How does an antibody hold a surface where greasy helical side chains lie beside charged, polar loops? Burying hydrocarbon is favorable, but any polar group stripped of water along the way needs a new partner. The BTB domain of mouse KCTD16 poses this problem for an antibody Fv.

Target: EVIELNVGGQVYFTRHSTLISIPHSLLWKMFSPKRDTANDLAKDSKGRFFIDRDGFLFRYILDYLRDRQVVLPD

Starting antibody: VH: EVQLVESGGGLVQPGGSLRLSCAASGFTVSDYEIHWVRQAPGKGLEWVAYIDISFSDTYYADSVKGRFTISADTSKNTAYLQMNSLRAEDTAVYYCARNGDYPLFGILFVPGFAYWGQGTLVTVSS VL: DIQMTQSPSSLSASVGDRVTITCRASQSIGYNLAWYQQKPGKAPKLLIYSASSLQSGVPSRFSGSRSGTDFTLTISSLQPEDFATYYCQQGYDDTFTFGQGTKVEIK

The two are predicted to dock like this:
């Protein structure tokens, strides 16, 4: 499934699995399905999940998460 | 300054119960993971349990599952480990620990256990 | 549970030596590994988190690295204050397993 994010005013679309790919990270805590915390997250006026961070730099964070998900099989 | 102070250790007979406290200062206990880690005399570290109040999350090591209960009281800024059905192998120094802070770009990072208490000794013996 | 196999169990080295301690995970844990130092009678001290990130206040002679499920703690030039036991710990799942420890003795 695709998640809509508003990070400091910048809008991003990403897979839910990308956001939770590092257990016990802050993003994992925010979006983990077993904690059902999505209802408690702040949202912008269009219903996007809001992250109060530097939106310009968040692009690099997503790129890192995607590369980690494609790490070679053990 | 961040501090964690354990208390409640002591001598207890097998099958007995004991409640440990981890009093936190310098931070709000509901903002972090609080972990219990134990170390038997002369042995290595063994993770026991954690609580994350904000996520209503508790987890336990298999060795203590069903016997130990971790909880917290936000009004006292204190975490607890209730230990029931104690066994000789539960004899250890019990530490409470808190995860580290997330740096500016650290929403990806898993912080280690950056802050530890001094430990409290639990001895389970006849 | 994820098992963490640490080696060696102990070693002796001289001041100035390069020291390497390894830790192997029983499954892939990505970079979710921490290293701790513990001196007798004291609580553990976090050295490295996320496999290679140096904790604030830790000397730069300490470094961590990963190759697959093998993790390495390196002390580039051993100092007298580095006499201690070192533990790895996985943080990948909700069980936070420690390695057995490596005791480093200064000759």
């Amino acid at each position: 499934e695709v998640i809509e994010l508003n990070v400091g005013g910048q809008v991003y679309f990403t897979r839910h699995s990308t956001l939770i790919s590092i257990p016990h990270s802050l993003l994992w805590k925010m979006f983990s399905p077993k904690r059902d915390t999505a209802n408690d997250l702040a949202k912008d006026s269009k219903g996007r999940f809001f992250i109060d961070r530097d939106g310009f730099l968040f692009r690099y964070i997503l790129d890192y998460l995607r590369d980690r998900q494609v790490v070679l099989p053990d | 300054e961040v501090q964690l102070v354990e208390s409640g250790g002591g001598l207890v007979q097998p099958g007995g119960s004991l409640r440990l406290s981890c009093a936190a200062s310098g931070f709000t206990v509901s903002d972090y993971e609080i972990h219990w880690v134990r170390q038997a005399p002369g042995k290595g570290l063994e993770w026991v349990a954690y609580i994350d109040i904000s996520f209503s999350d508790t987890y336990y090591a298999d060795s203590v599952k069903g016997r130990f209960t971790i909880s917290a009281d936000t009004s006292k800024n204190t975490a607890y480990l209730q230990m029931n059905s104690l066994r000789a192998e539960d004899t250890a120094v019990y530490y409470c620990a808190r995860n580290g802070d997330y740096p500016l770009f650290g929403i990806l990072f898993v912080p280690g256990f950056a802050y530890w208490g001094q430990g409290t000794l639990v001895t389970v013996s006849s | 549970d994820i098992q963490m196999t640490q080696s060696p169990s102990s070693l002796s080295a001289s001041v100035g030596d390069r020291v390497t301690i390894t830790c192997r995970a029983s499954q892939s844990i990505g970079y979710n590994l921490a290293w701790y130092q513990q001196k007798p009678g004291k609580a553990p001290k976090l050295l490295i988190y996320s496999a290679s990130s140096l904790q604030s206040g830790v000397p730069s002679r300490f470094s961590g690295s990963r190759s697959g499920t093998d993790f390495t703690l390196t002390i580039s030039s051993l100092q007298p204050e580095d006499f201690a036991t070192y533990y790895c710990q996985q943080g990948y799942d909700d069980t936070f397993t420690f390695g057995q420890g490596t005791k480093v003795e200064i000759k």

All structures, and all verdicts on whether a change helps, harms or preserves binding, are computed rather than measured. Antibody residues are marked heavy or light, and unmarked residues belong to the target. Numbering is sequential along each chain. Each design is made from the parent sequence, the best one so far.

## Design 1

What follows from changing heavy Asp52 to Leu, Leu104 to Ser, Leu108 to Lys and Pro111 to Leu?

Predicted binding is reduced. These changes remove a charge from CDR-H2 and make CDR-H3 more polar, but neither this antibody nor the starting one can be placed reliably on the target, so contacts offer no explanation. The parent sequence stays.

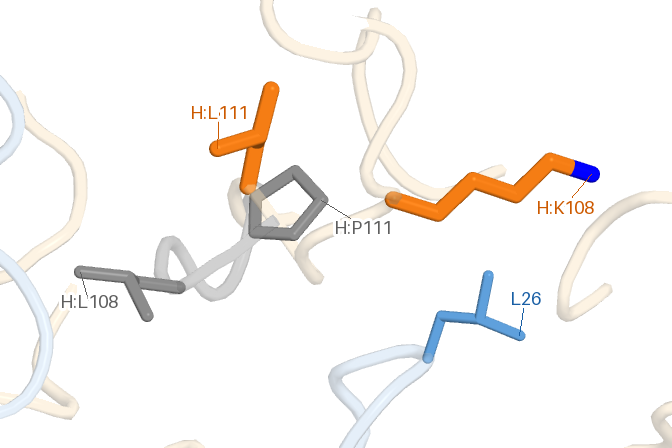
Heavy Leu108 to Lys and Pro111 to Leu near target Leu26, with the old binder laid onto the new pose, old side chains gray, new ones orange and target residues blue. Here and below, any dashes link polar atoms that lie close in one sampled model; the description keeps to bonds found in a majority of the models.

## Design 2

Within CDR-H3, what do heavy Ile107 to Phe and Phe109 to Leu do?

They give a predicted gain, and this becomes the parent sequence. A defined complex appears, with heavy Phe107 nestled among Leu26, Leu27, Ile51, Arg53, Phe58 and Ile61. Its backbone hydrogen-bonds to Ser25 and the main chain of Leu26 and Leu27, while heavy Leu109 only grazes the target. An aromatic ring plausibly suits this largely hydrophobic pocket, though neither change is tested alone.

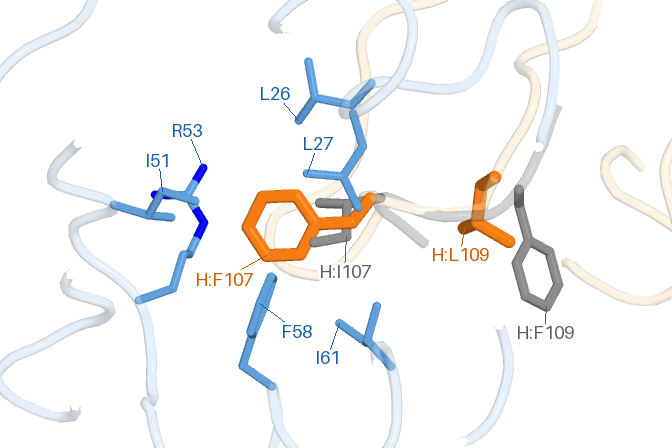
Heavy Ile107 to Phe and Phe109 to Leu, with target Leu26, Leu27, Ile51, Arg53, Phe58 and Ile61.

## Design 3

How do heavy Asp52 to Gln and Tyr102 to Trp fare with light Asp94 to Arg and Phe96 to Tyr?

The calculation disfavors them. Heavy Asp52 forms salt bridges with Lys29 and Arg35, which neutral Gln cannot replace, and the bridges from heavy Glu33 and Asp57 also disappear. Light Arg94 gives up a hydrogen bond to His24, although light Tyr96 gains one, and heavy Trp102 keeps the old contacts. Removing negative charge opposite a basic patch is the likely cost.

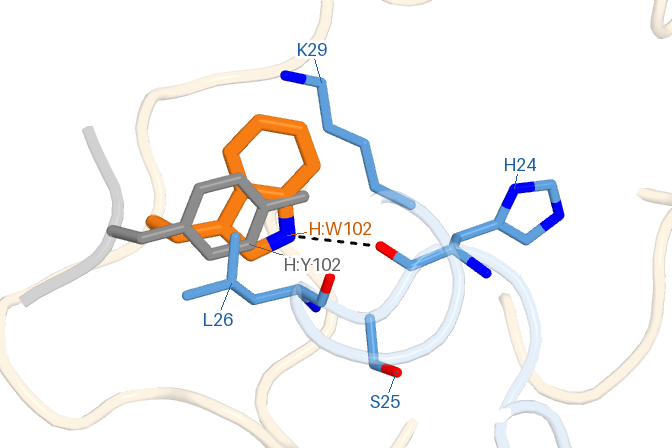
Heavy Tyr102 to Trp, with target His24, Ser25, Leu26 and Lys29.

## Design 4

What about heavy Phe55 to Trp with light Gly91 to Ser?

Predicted binding is about unchanged, so the parent sequence stays. In CDR-H2, heavy Phe55 rests on Arg35 and Thr37, whereas the larger Trp spreads across Trp28, Lys29, Ser32, Lys34 and Arg35. Heavy Asp57 loses its salt bridge to Arg35, perhaps cancelling that benefit. Light Ser91 hardly reaches the target.

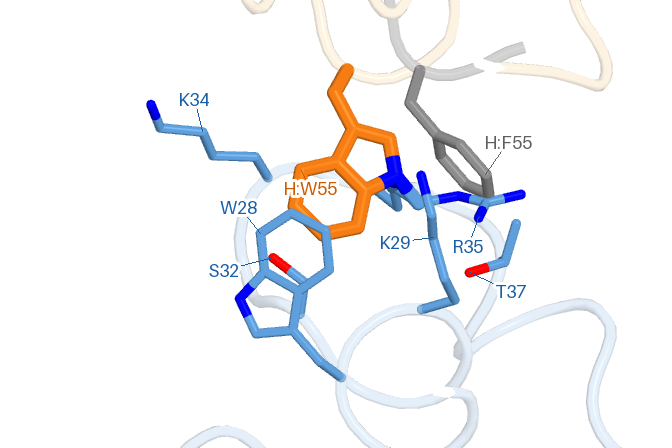
Heavy Phe55 to Trp, with target Trp28, Lys29, Ser32, Lys34, Arg35 and Thr37.

## Design 5

What is the effect of heavy Asp57 to Tyr and light Tyr92 to His?

The result is a predicted loss. Heavy Tyr57 trades the salt bridge with Arg35 for glancing contact with Trp28 and Pro33. In CDR-L3, light His92 only brushes Pro23, where Tyr packs against it. Either loss could matter.

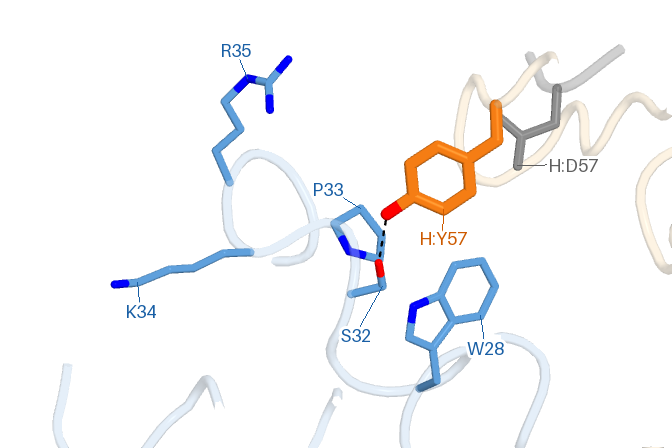
Heavy Asp57 to Tyr, with target Trp28, Pro33 and Arg35.

## Design 6

How does the antibody respond to heavy Val110 to Gly and light Gly91 to Ala?

Predicted binding is weaker, and the placement becomes uncertain. In the parent sequence, heavy Val110 lies against His24 and Ser25. Gly removes that side chain and may loosen CDR-H3, though the added light-chain methyl could also contribute.

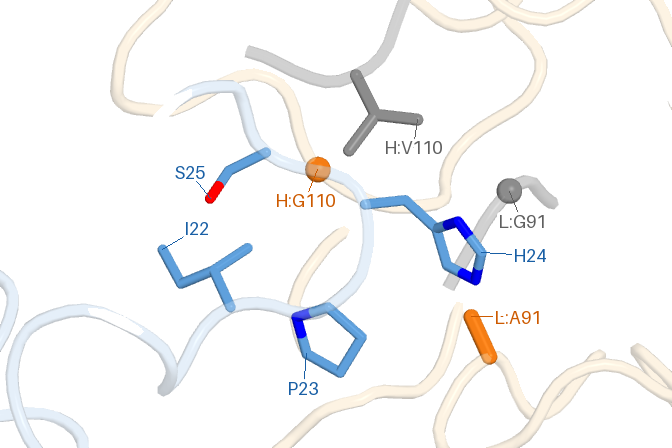
Heavy Val110 to Gly and light Gly91 to Ala, with target Ile22, Pro23, His24 and Ser25.

## Design 7

What comes of heavy Tyr59 to Leu, Leu104 to Gly, Phe107 to Gly and Leu108 to Val?

Predicted binding is reduced. Heavy Gly107 has no ring to fill the pocket, and heavy Leu59 loses the Tyr hydrogen bond to Lys34. The antibody shifts, with heavy position 108 leaving Ile22, Ile61, Tyr64 and Leu65 for Leu26 and Leu27. Lost hydrophobic burial is a reasonable explanation.

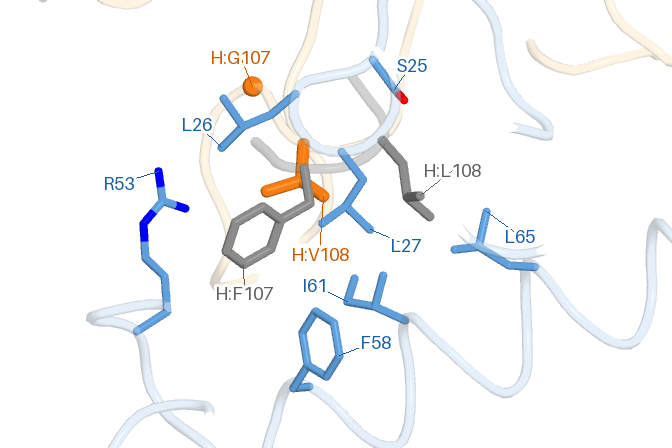
Heavy Leu108 to Val and Phe107 to Gly, with target Leu26, Leu27, Phe58, Ile61 and Leu65.

## Design 8

What happens with heavy Phe55 to Trp, Leu108 to Arg and Phe113 to Leu, plus light Gly30 to Ser?

Predicted binding is improved, and all four changes are carried forward. The pose shifts: heavy Arg108 leaves the hydrophobic patch used by Leu and hydrogen-bonds to the backbone of His24 and Leu26. It sits against Lys29, a like charge, which the nearby heavy Glu33, Asp52 and Asp57 may offset. Heavy Asp57 gains a salt bridge to that lysine.

Heavy Trp55 covers Lys29 and Met30, while heavy Tyr102 moves from the His24 region to Tyr60, Ile61 and Tyr64. Heavy Leu113 and light Ser30 make no lasting contact. The gain may belong to the whole rearrangement.

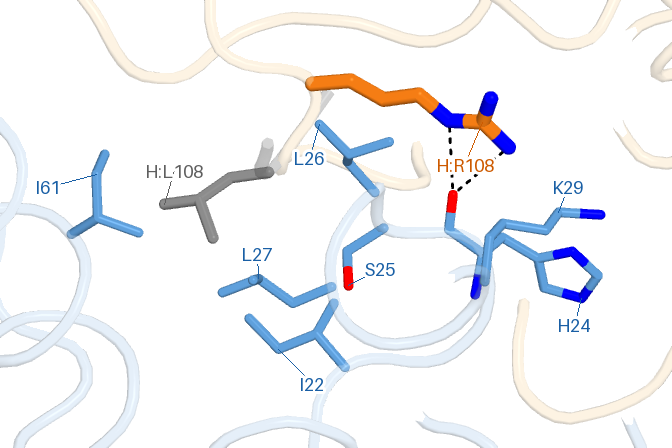
Heavy Leu108 to Arg, with target Ile22, His24, Leu26, Lys29 and Ile61.

## Design 9

Where do heavy Val110 to Asp and light Gly91 to Ser lead?

They bring a large predicted loss, with no dependable complex. Heavy Val110 now has no stable target contact, and light Gly91 only skims Pro23 and His24, so lost contacts do not explain the result.

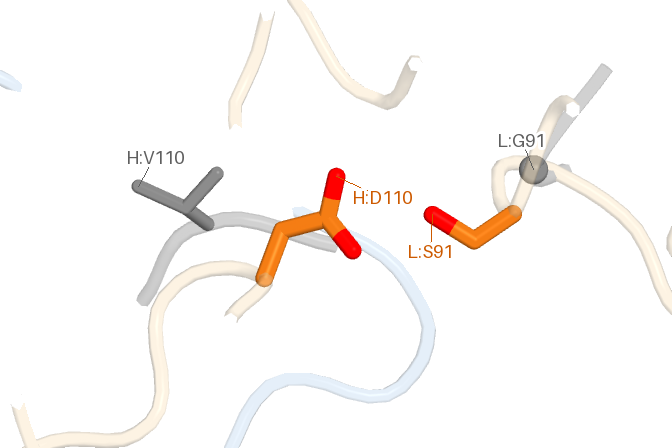
Light Gly91 to Ser and heavy Val110 to Asp, with no target residue close enough to draw.

## Design 10

How do heavy Asp101 to Phe and light Asn32 to Ser compare with the parent sequence?

They are disfavored by the calculation. Neither residue at heavy position 101 engages the target steadily. In CDR-L1, light Asn32 leans on Pro23, which the shorter Ser scarcely reaches. Heavy Leu109 also loses Ile61 and heavy Pro111 loses Ile22, suggesting that CDR-H3 is less well seated.

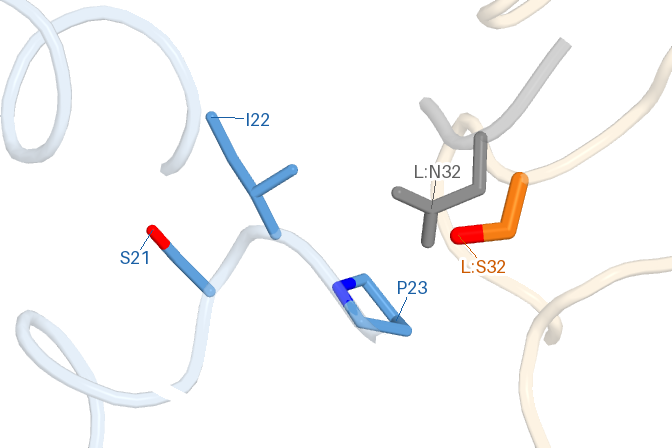
Light Asn32 to Ser, with target Ser21, Ile22 and Pro23.

## Design 11

What results from heavy Glu33 to Thr, Asp57 to Gln, Pro103 to Met and Phe107 to Met?

Predicted binding is far weaker, and no reliable placement remains. In the parent sequence, heavy Glu33 bonds to His24 and Lys29, heavy Asp57 pairs with Lys29 and Arg35, heavy Pro103 meets Val70, and heavy Phe107 fills the pocket. Disturbing charge pairing and hydrophobic fit together probably explains the size of the loss.

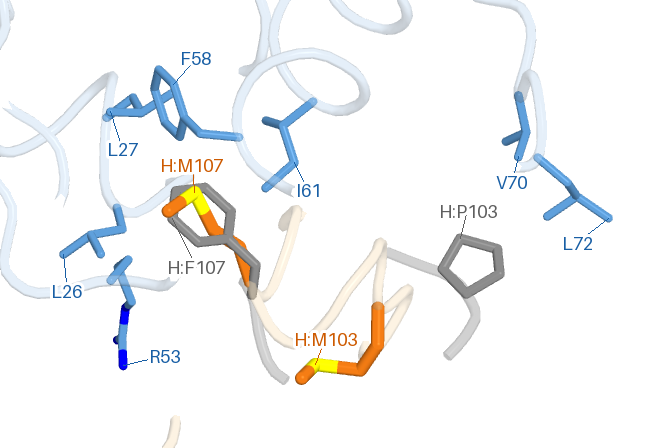
Heavy Phe107 to Met and Pro103 to Met, with target Leu26, Leu27, Phe58, Ile61, Val70 and Leu72.

## Design 12

What do heavy Tyr102 to Phe and light Gly91 to Ser produce?

Predicted binding is stronger, and both enter the parent sequence. Heavy Phe102 gives up the hydroxyl's bond to the Val71 backbone, keeps Tyr60, Ile61 and Tyr64, and adds Val70 and Leu72. A plain ring may settle better on this nonpolar surface. Light Ser91 stays marginal, but nearby light Asp94 gains a hydrogen bond to His24, so either change may contribute.

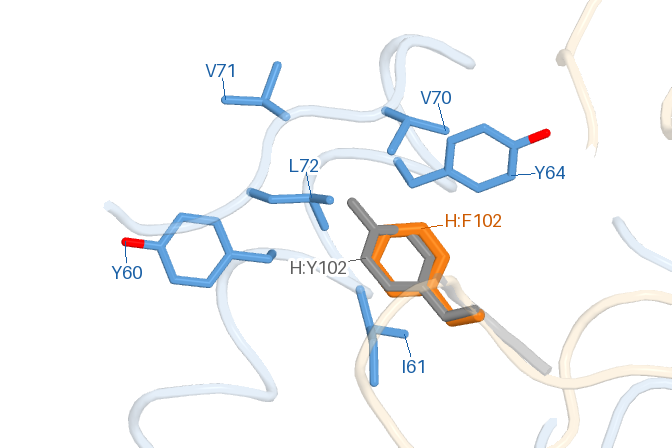
Heavy Tyr102 to Phe, with target Tyr60, Ile61, Tyr64, Val70, Val71 and Leu72.

## Design 13

What follows from heavy Trp55 to Phe, Phe102 to Tyr and Arg108 to Pro, with light Ser91 to Ala?

Predicted binding is greatly reduced. The antibody shifts, heavy Tyr102 leaves its hydrophobic patch for Leu26, and heavy Glu33 loses His24. Heavy Pro108 lies on Ile61, Tyr64 and Leu65 without the hydrogen bonds that Arg makes. Proline lacks a backbone NH, making it a plausible cause, especially as heavy Phe55 and light Ala91 keep most of the earlier contacts.

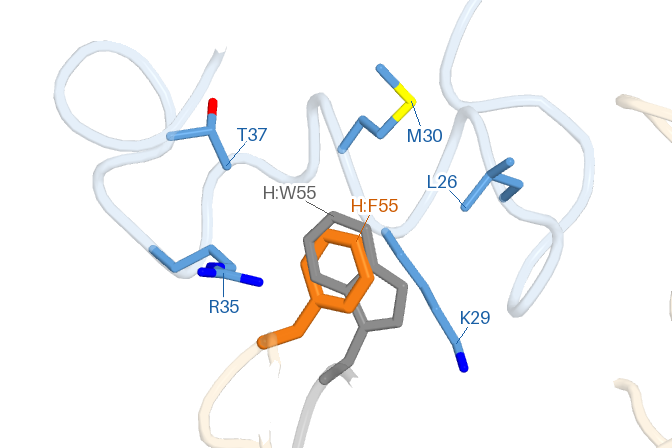
Heavy Trp55 to Phe, with target Leu26, Lys29, Met30, Arg35 and Thr37.

## Design 14

How do heavy Asp57 to Tyr and Phe102 to Lys fare alongside light Ser50 to Thr and Ser53 to Tyr?

The calculation strongly disfavors them and finds no clear complex. The changes remove an acid paired with Lys29 and Arg35, put a charge where a ring meets hydrophobic residues, and replace the CDR-L2 serines that hydrogen-bond to Tyr64. Any of these could be costly.

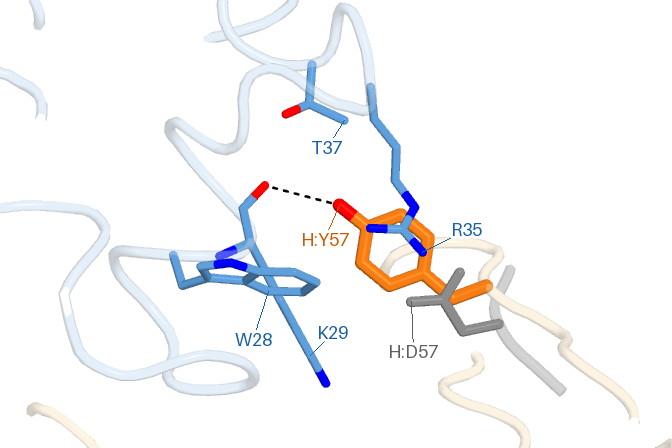
Heavy Asp57 to Tyr, with target Trp28, Lys29, Arg35 and Thr37.

## Design 15

What happens when heavy Val110 to Asp accompanies light Asn32 to Ser?

There is a predicted loss. Light Ser32 again has only faint contact with Pro23, and heavy Asp110 merely grazes Tyr64, where Val makes no steady contact. Heavy Trp55 adds contact with Leu26, but weaker light-chain packing or an unpaired charge may outweigh it.

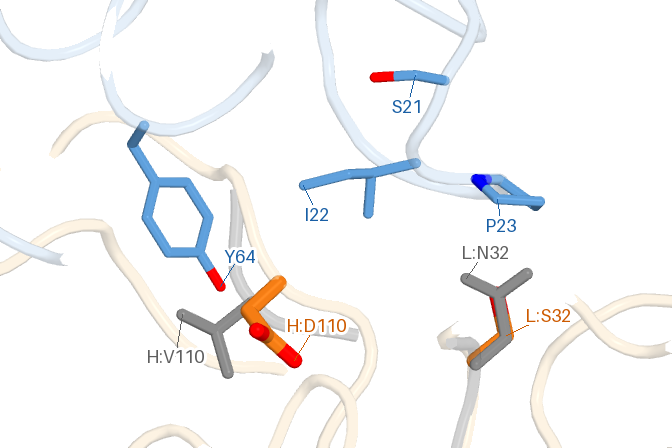
Light Asn32 to Ser and heavy Val110 to Asp, with target Ser21, Ile22, Pro23 and Tyr64.

## What the predictions favor

Design 12 is the best overall, with far stronger predicted binding than the start and an interface modelled with moderate confidence. It carries heavy Trp55, Phe102, Phe107, Arg108, Leu109 and Leu113, with light Ser30 and Ser91.

Final antibody: VH: EVQLVESGGGLVQPGGSLRLSCAASGFTVSDYEIHWVRQAPGKGLEWVAYIDISWSDTYYADSVKGRFTISADTSKNTAYLQMNSLRAEDTAVYYCARNGDFPLFGFRLVPGLAYWGQGTLVTVSS VL: DIQMTQSPSSLSASVGDRVTITCRASQSISYNLAWYQQKPGKAPKLLIYSASSLQSGVPSRFSGSRSGTDFTLTISSLQPEDFATYYCQQSYDDTFTFGQGTKVEIK

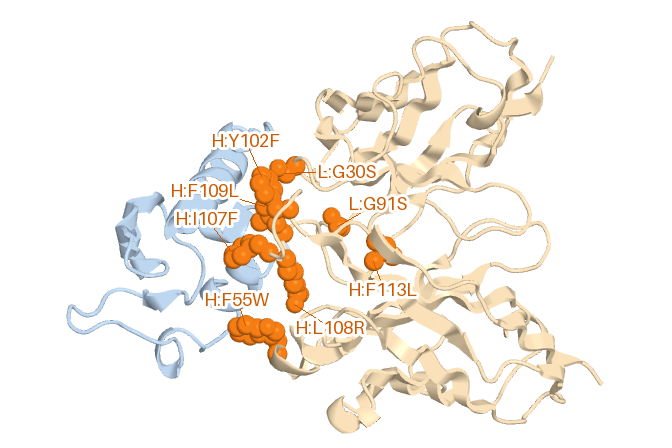
The final complex, with the target pale blue, the binder pale orange and side chains that differ from the start as orange spheres.

The predictions favor a hydrophobic CDR-H3 against the target's helices: heavy Phe107 among Leu26, Leu27, Phe58 and Ile61, heavy Phe102 and Phe105 against Tyr60 and Ile61, and heavy Leu109 beside Ile22 and Tyr64. Within that loop, heavy Arg108 supplies hydrogen bonds to the target backbone.

Opposite Lys29 and Arg35, they favor acids at heavy positions 33, 52 and 57, with an aromatic residue at heavy 55. At the rim, light Asn32 packs against Pro23, light Asp94 bonds to His24 and Lys34, and light Ser50 and Ser53 offer small hydroxyl side chains to Tyr64.

Designs that neutralize those acids, remove the rings at heavy 102 or 107, put Pro at heavy 108, put Gly or Asp at heavy 110, or shorten light Asn32 are all disfavored. Because every change comes with others, each preference remains an inference.